# A minibinder along the strands and loops of a DUF4232 protein

The surface covered by this binder lay along a β-strand of a DUF4232 domain-containing protein from Micrococcaceae and extended over neighbouring strands and loops. It offered backbone groups for hydrogen bonding, a patch of leucine, valine and isoleucine side chains, and a loop containing proline, glycine and alanine. The 66-residue minibinder met it mainly with two strands of its own.

Target sequence: MQDQLGGGAAGSVYRTLRLTNTSEQTCTVEGYPGVSFVDAAGAQIGAPAAREDSAVVPLSVDPGSSVSAVLQQTNAQNYGEQCDLAPAAGLRVYPPGATDSIVLPQELPACSADSIVLMHVGPLQPAY

Starting binder sequence: SKERIKKIIEENFIRVPFKVELIDKDGSKILGVAEKELLMLKDPKGFFEKYDEKEIVEILKELLKQ

A model of the two together, with the target as the first chain:
């Protein structure tokens, strides 16, 4: 696996996905968020983030509280022609236990080729 | 039936508004943010223990019609 940065140096970058419960009710989450790039029409581009093998525990998320996962994103442009570059318009996120998703704006080149995994995601942990 | 599946959905799912943020490595810059009310299982372990595969497929099909 090759570490590459999107829009920066030739490597990859570590970012945080933070999920905040904005309701008045406590909820429980456990596991990994599903993460993938989507195009402007909302269609998935390439492979979803691979899960980093790490401990998973159930988390209670009180109103106003957050949980987070570490997301590693790699520069698609360093994979050459195998990548089959396509522009991503956003990052689609499925929290564990959710049946639908939320899309964050993020404009980056992505790889259409399913053989290239640009992202790795850790499990949800308590956030600060 | 369709009515039974809708009742199962009402009893086992809750709508939770979430804010989701993508934050840079040093923790100070928000690179992307969105908010959405998400449909969540109240008790995922209990749900998958209570309903068989055929029922779960029917429930998921009904949810996708939304």
């Amino acid at each position: 696996m090759q570490d590459q940065l999107g829009g920066g140096a030739a490597g990859s970058v570590y970012r945080t996905l933070r999920l905040t419960n904005t309701s008045e009710q406590t909820c429980t989450v456990e596991g990994y968020p599903g993460v993938s790039f989507v195009d402007a029409a909302g269609a998935q581009i390439g492979a979803p983030a691979a899960r980093e093998d790490s401990a998973v525990v159930p988390l209670s998320v009180d109103p106003g509280s957050s949980v987070s996962a570490v997301l590693q994103q790699t520069n698609a442009q360093n994979y050459g022609e195998q990548c089959d570059l396509a522009p991503a318009a956003g990052l689609r996120v499925y929290p564990p236990g959710a049946t639908d998703s939320i899309v964050l704006p993020q404009e980056l080149p992505a790889c259409s080729a399913d053989s290239i995994v640009l992202m790795h995601v850790g499990p949800l942990q308590p956030a600060y | 039936s369709k009515e039974r599946i809708k009742k199962i959905i009402e009893e086992n799912f809750i709508r939770v508004p979430f804010k989701v943020e993508l934050i840079d490595k040093d923790g100070s810059k928000i690179l992307g943010v969105a908010e959405k009310e998400l449909l969540m299982l109240k008790d995922p372990k209990g749900f998958f223990e209570k309903y068989d595969e055929k029922e779960i497929v029917e429930i998921l099909k009904e949810l996708l019609k939304q």

Every structure and outcome described here was computed rather than measured, so all statements about binding are predictions. Each trial was compared with the parent sequence, meaning the best design up to that point. Mutations always refer to the binder.

## The paired strand and the flanking loops

Trial 1 combined V16I and P17N, and outperformed the starting design in silico. Binder Ile16 kept valine's contact with target Cys27 and also reached Gln25. Binder Asn17 retained the backbone hydrogen bonds to target Thr22 and added one through its side chain, while binder Ile14 and Arg15 gained contacts with target Gln25. A closer fit to this loop may explain the gain, though neither mutation was tested alone. Both entered the parent sequence.

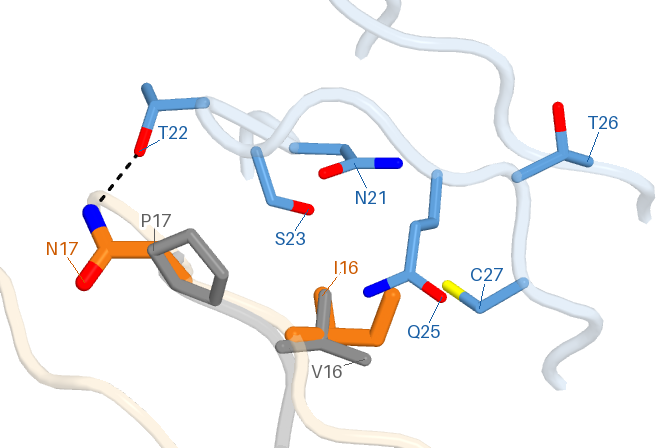
V16I and P17N near target Thr22, Gln25 and Cys27, with old side chains in gray, new ones in orange and target residues in blue. Only one of the repeated predictions is pictured each time, with dashes for its possible hydrogen bonds; a bond that most other predictions lack is treated as absent in the text.

In trial 2, N17Y performed about as well as the parent and was not kept. Tyrosine preserved the backbone bonds to target Thr22 but rested against that residue instead of forming a side-chain hydrogen bond. Asparagine's extra bond therefore seemed replaceable.

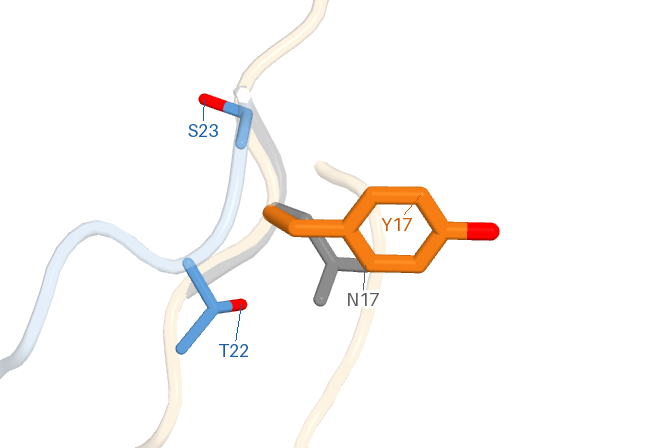
N17Y beside target Thr22 and Ser23.

With I14F and M40W, trial 3 underperformed in silico and was discarded. Binder Phe14 lost isoleucine's contact with target Gln25 and only grazed Thr26 and Cys27. Binder Trp40 reached further than methionine, onto target Val29, Pro95 and Pro96, but the backbone bond from binder Leu41 to target Gly97 disappeared. The bulky ring may have disturbed its neighbour, although either mutation could have been responsible.

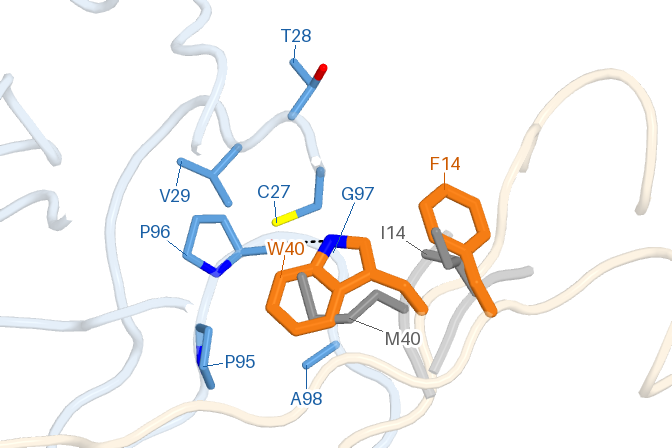
I14F and M40W with target Cys27, Val29 and Pro95 through Ala98.

Trial 4, E21D with L38N, underperformed by a wide margin in silico and was also dropped. Binder Asp21 retained both the backbone bond and the salt bridge to target Arg18. Binder Leu38 had lain against target Pro95, Asp100 and Ile102, whereas polar asparagine scarcely reached Asp100. Lost hydrophobic contact was a plausible cause, but the two mutations were not separated.

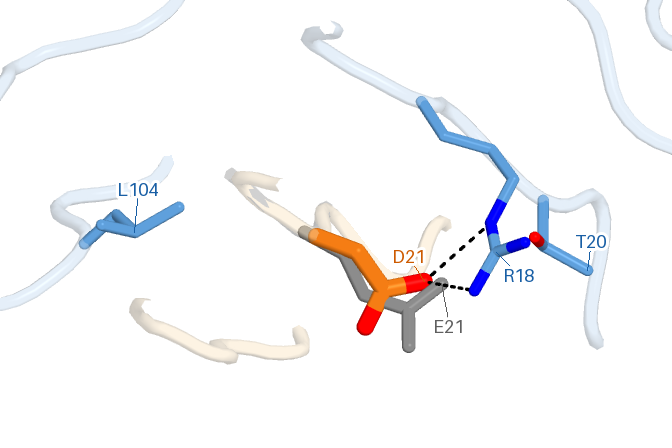
E21D with target Arg18, Thr20 and Leu104.

V20N and V33L came together in trial 5, which greatly underperformed the parent in silico. Binder Val20 had nestled among target Leu17, Leu19, Val93, Ile102 and Leu104, while binder Val33 only skimmed target Leu104 and Pro105. The variant could not be placed reliably on the target, so its contacts were unknown. Burying an amide without hydrogen-bond partners is costly, making V20N the likelier, though unproven, cause. Neither mutation was kept.

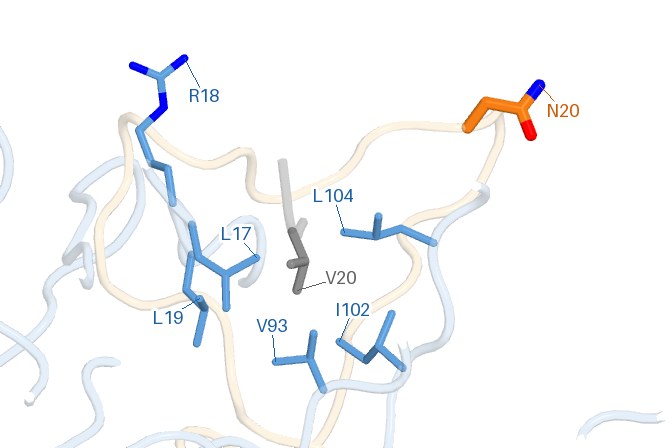
V20N, overlaid on the parent's pose, among target Leu17, Leu19, Val93, Ile102 and Leu104.

The single mutation of trial 6, L39V, outperformed the parent in silico. Both residues made the same backbone hydrogen bonds to target Thr99, so the contacts did not explain the gain. Valine is β-branched and favors strand conformations, which may have steadied the binder's second strand. The parent sequence now carried V16I, P17N and L39V.

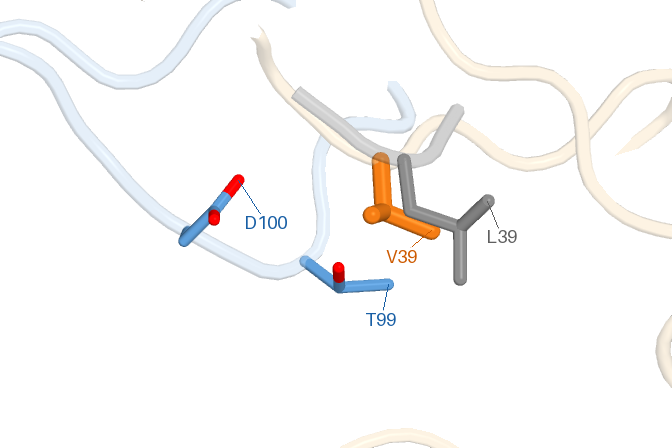
L39V next to target Thr99 and Asp100.

## The middle of the binder's first strand

Trial 7 paired F18L with K19R and roughly matched the parent, which stayed in place. Binder Phe18 had touched target Leu19, Thr20, Asn21, Cys27 and Pro95; leucine kept only Asn21 and Pro95. Binder Arg19 preserved the backbone bond to target Thr20 and added contact with Thr22. A smaller hydrophobic residue thus appeared acceptable at position 18, at least alongside K19R.

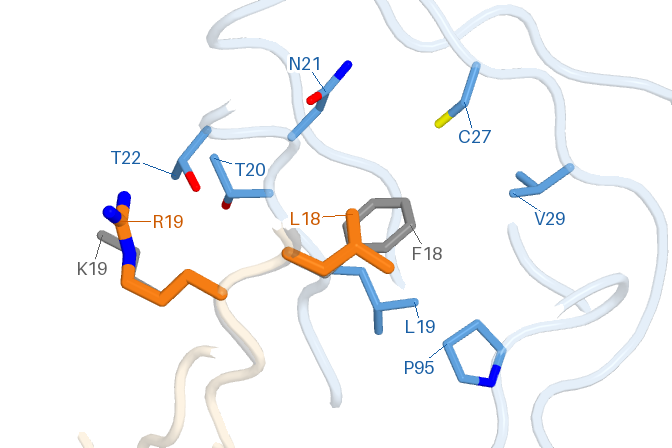
F18L and K19R with target Leu19 through Thr22, Cys27 and Pro95.

In trial 8, F18R and K25G underperformed in silico and were set aside. Binder Arg18 still met target Leu19 and Pro95 but lost Thr20, Asn21 and Cys27. Binder Gly25 kept lysine's backbone bond to target Tyr14. A charge in largely nonpolar surroundings may have been the problem, though added loop flexibility from glycine could not be excluded.

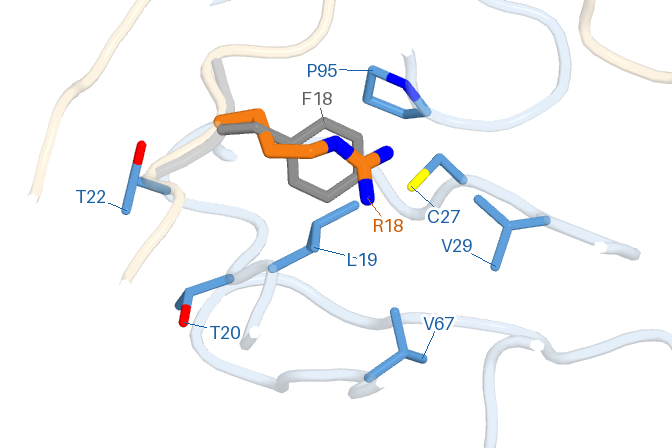
F18R near target Leu19, Thr20, Cys27 and Pro95.

K19R returned with I30V in trial 9, making no clear difference in silico, and neither was adopted. Binder Arg19 held the backbone bond to target Thr20 without lysine's side-chain contact, and neither residue at position 30 engaged the target consistently. At position 19, the backbone seemed to matter more than the choice between these basic side chains.

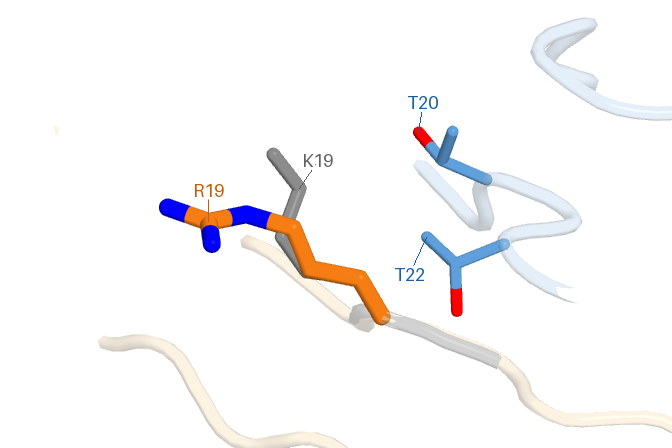
K19R beside target Thr20 and Thr22.

## Around the target's proline loop and paired strand

Trial 10 introduced L60F and came out about level with the parent. Phenylalanine reached from the binder's third helix to target Thr99, whereas leucine had made no lasting target contact. The added contact brought no evident benefit, and leucine stayed.

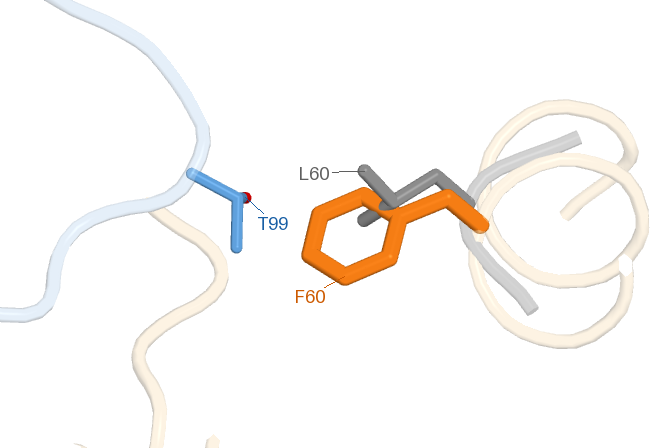
L60F with target Thr99.

For I23M and A34M, in trial 11, the computed result was again essentially unchanged. Binder Met23 kept the backbone bond to target Thr16 and the contact with Arg18, and now also leaned on Thr16. Binder Met34 added target Ile102 to alanine's contact with Leu104, while binder Leu22 lost touch with that same target leucine. The longer side chains seemed to fit without helping, and were not retained.

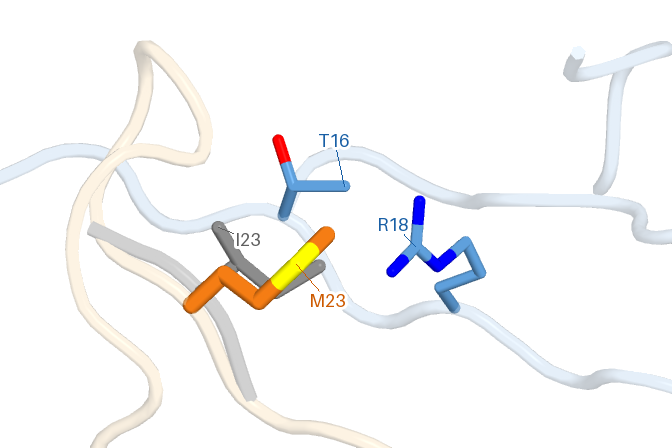
I23M alongside target Thr16 and Arg18.

M40D, alone in trial 12, underperformed heavily in silico and was rejected. Methionine had rested on target Gly97 and Ala98; aspartate exchanged that contact for a hydrogen bond to the Ala98 backbone. The bond probably could not repay the lost nonpolar contact and the cost of drawing a carboxylate partly out of water.

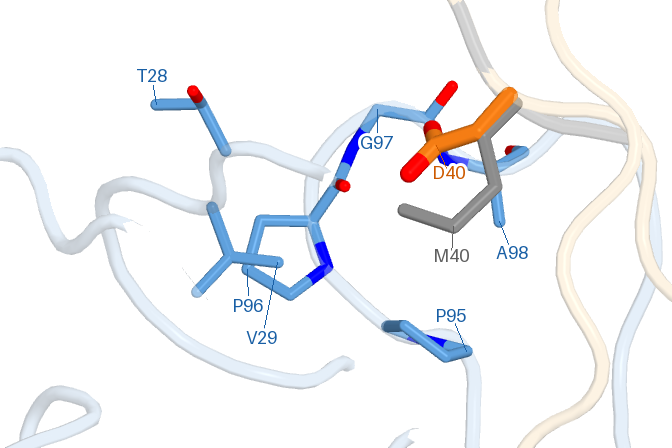
M40D by target Val29 and Pro95 through Ala98.

Trial 13 tested L22S, which performed on a par with the parent and was not carried forward. Binder Leu22 had contacted target Arg15, Leu91, Leu104 and Gln106, while serine only brushed this area. Despite looking well seated, the leucine apparently contributed little.

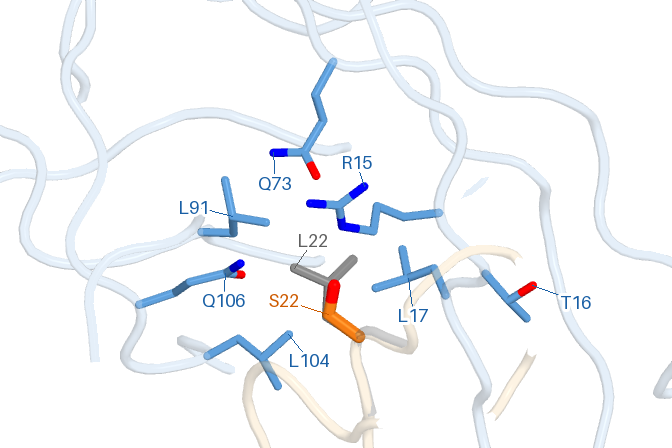
L22S with target Arg15, Leu91, Leu104 and Gln106.

At the same position, L22M in trial 14 neither outperformed nor underperformed appreciably in silico. Methionine traded target Leu91 for Leu17, and binder Val20 lost contact with target Leu17 and Val93. Together with the serine result, this suggested a permissive position. The parent kept leucine.

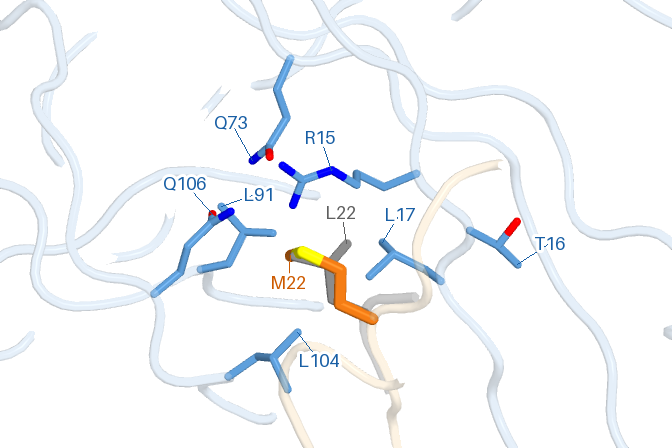
L22M with target Arg15, Leu17, Leu104 and Gln106.

## Along the binder's strands and beyond their ends

In trial 15, L41M roughly equalled the parent in silico and was not adopted. The backbone bond to target Gly97 persisted, and methionine added side-chain contact there to no apparent advantage.

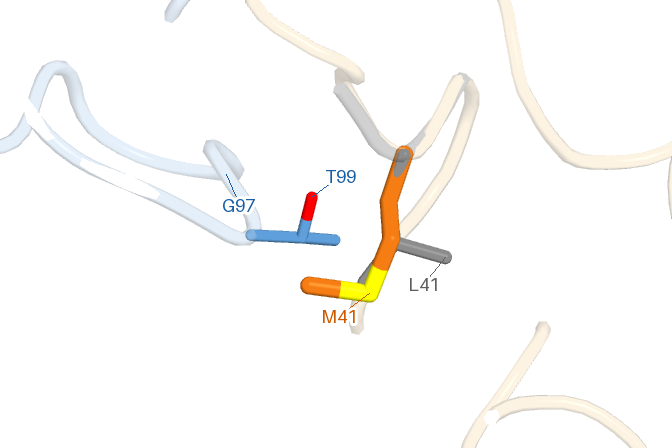
L41M near target Gly97 and Thr99.

Trial 16 brought D24Q together with L63K and underperformed in silico, leaving the parent unchanged. Binder Asp24 had made only glancing contact with target Tyr14 and Arg15, as glutamine did with target Met1, Asp3 and Arg15. In the binder's third helix, Lys63 largely lost leucine's contact with target Thr99. That loss, or an effect of either mutation on the binder's own fold, could have been responsible.

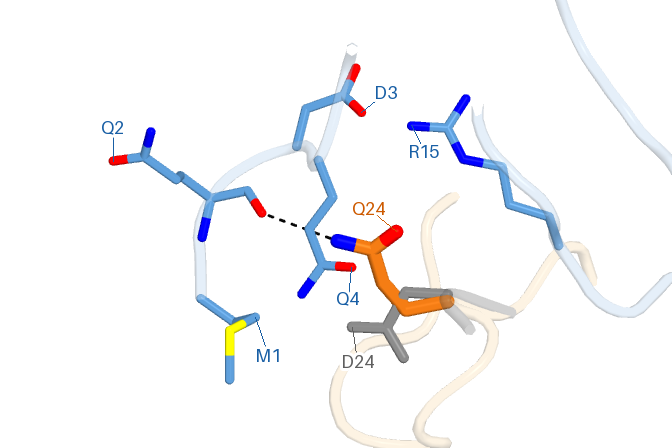
D24Q with target Met1, Asp3 and Arg15.

F18D, in trial 17, underperformed the parent in silico and was not kept. The short, charged side chain gave up phenylalanine's close fit and made only faint contact with target Leu19, Thr20, Thr22, Pro95 and Ile102. Read with the leucine and arginine variants, this isolated change suggested a preference for a hydrophobic residue at position 18.

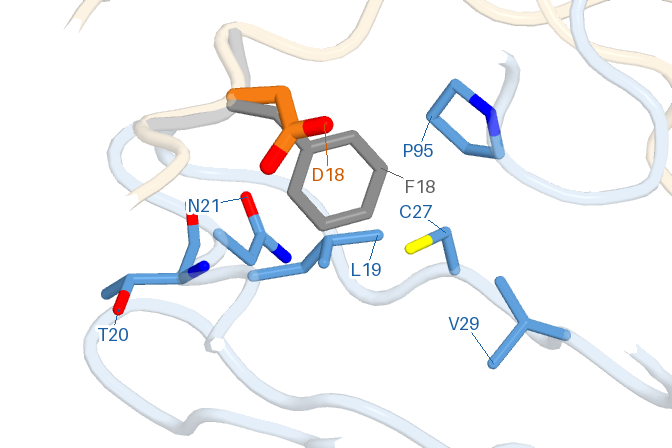
F18D among target Leu19, Thr20, Asn21, Cys27 and Pro95.

## The interface as a whole

The best design was that of trial 6, carrying V16I, P17N and L39V. It far outperformed the starting design in silico, and its interface was predicted with confidence.

Final binder sequence: SKERIKKIIEENFIRINFKVELIDKDGSKILGVAEKELVMLKDPKGFFEKYDEKEIVEILKELLKQ

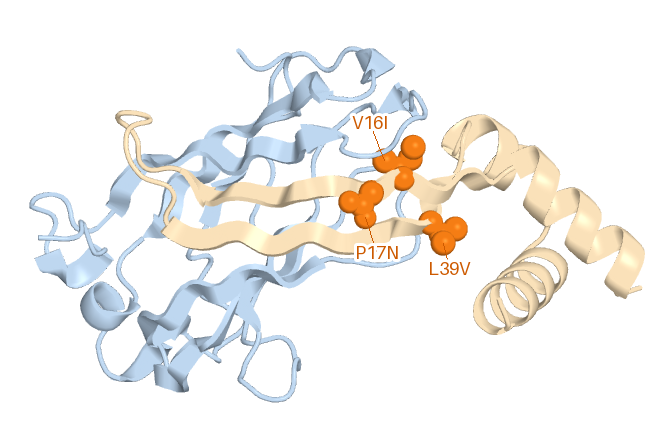
The final complex, with the target in pale blue, the binder in pale orange and the side chains changed by V16I, P17N and L39V as orange spheres.

The predictions favored a binder held by backbone hydrogen bonds in two regions. Binder positions 17, 19, 21, 23 and 25 paired with target Thr22, Thr20, Arg18, Thr16 and Tyr14, while binder positions 39 and 41 paired with target Thr99 and Gly97. On that frame, they favored valine over leucine at 39, and isoleucine at 16 together with asparagine or tyrosine at 17.

They also favored hydrophobic binder side chains at 18 and 40, and probably at 20 and 38, where the evidence came only from paired mutations. Binder positions 19, 22, 23, 34, 41 and 60 tolerated the replacements tried, but extra contact there earned nothing. The changes to avoid, by these predictions, were a charge at 18, aspartate at 40 and, less certainly, a polar residue at 20 or 38 or a bulky ring at 40.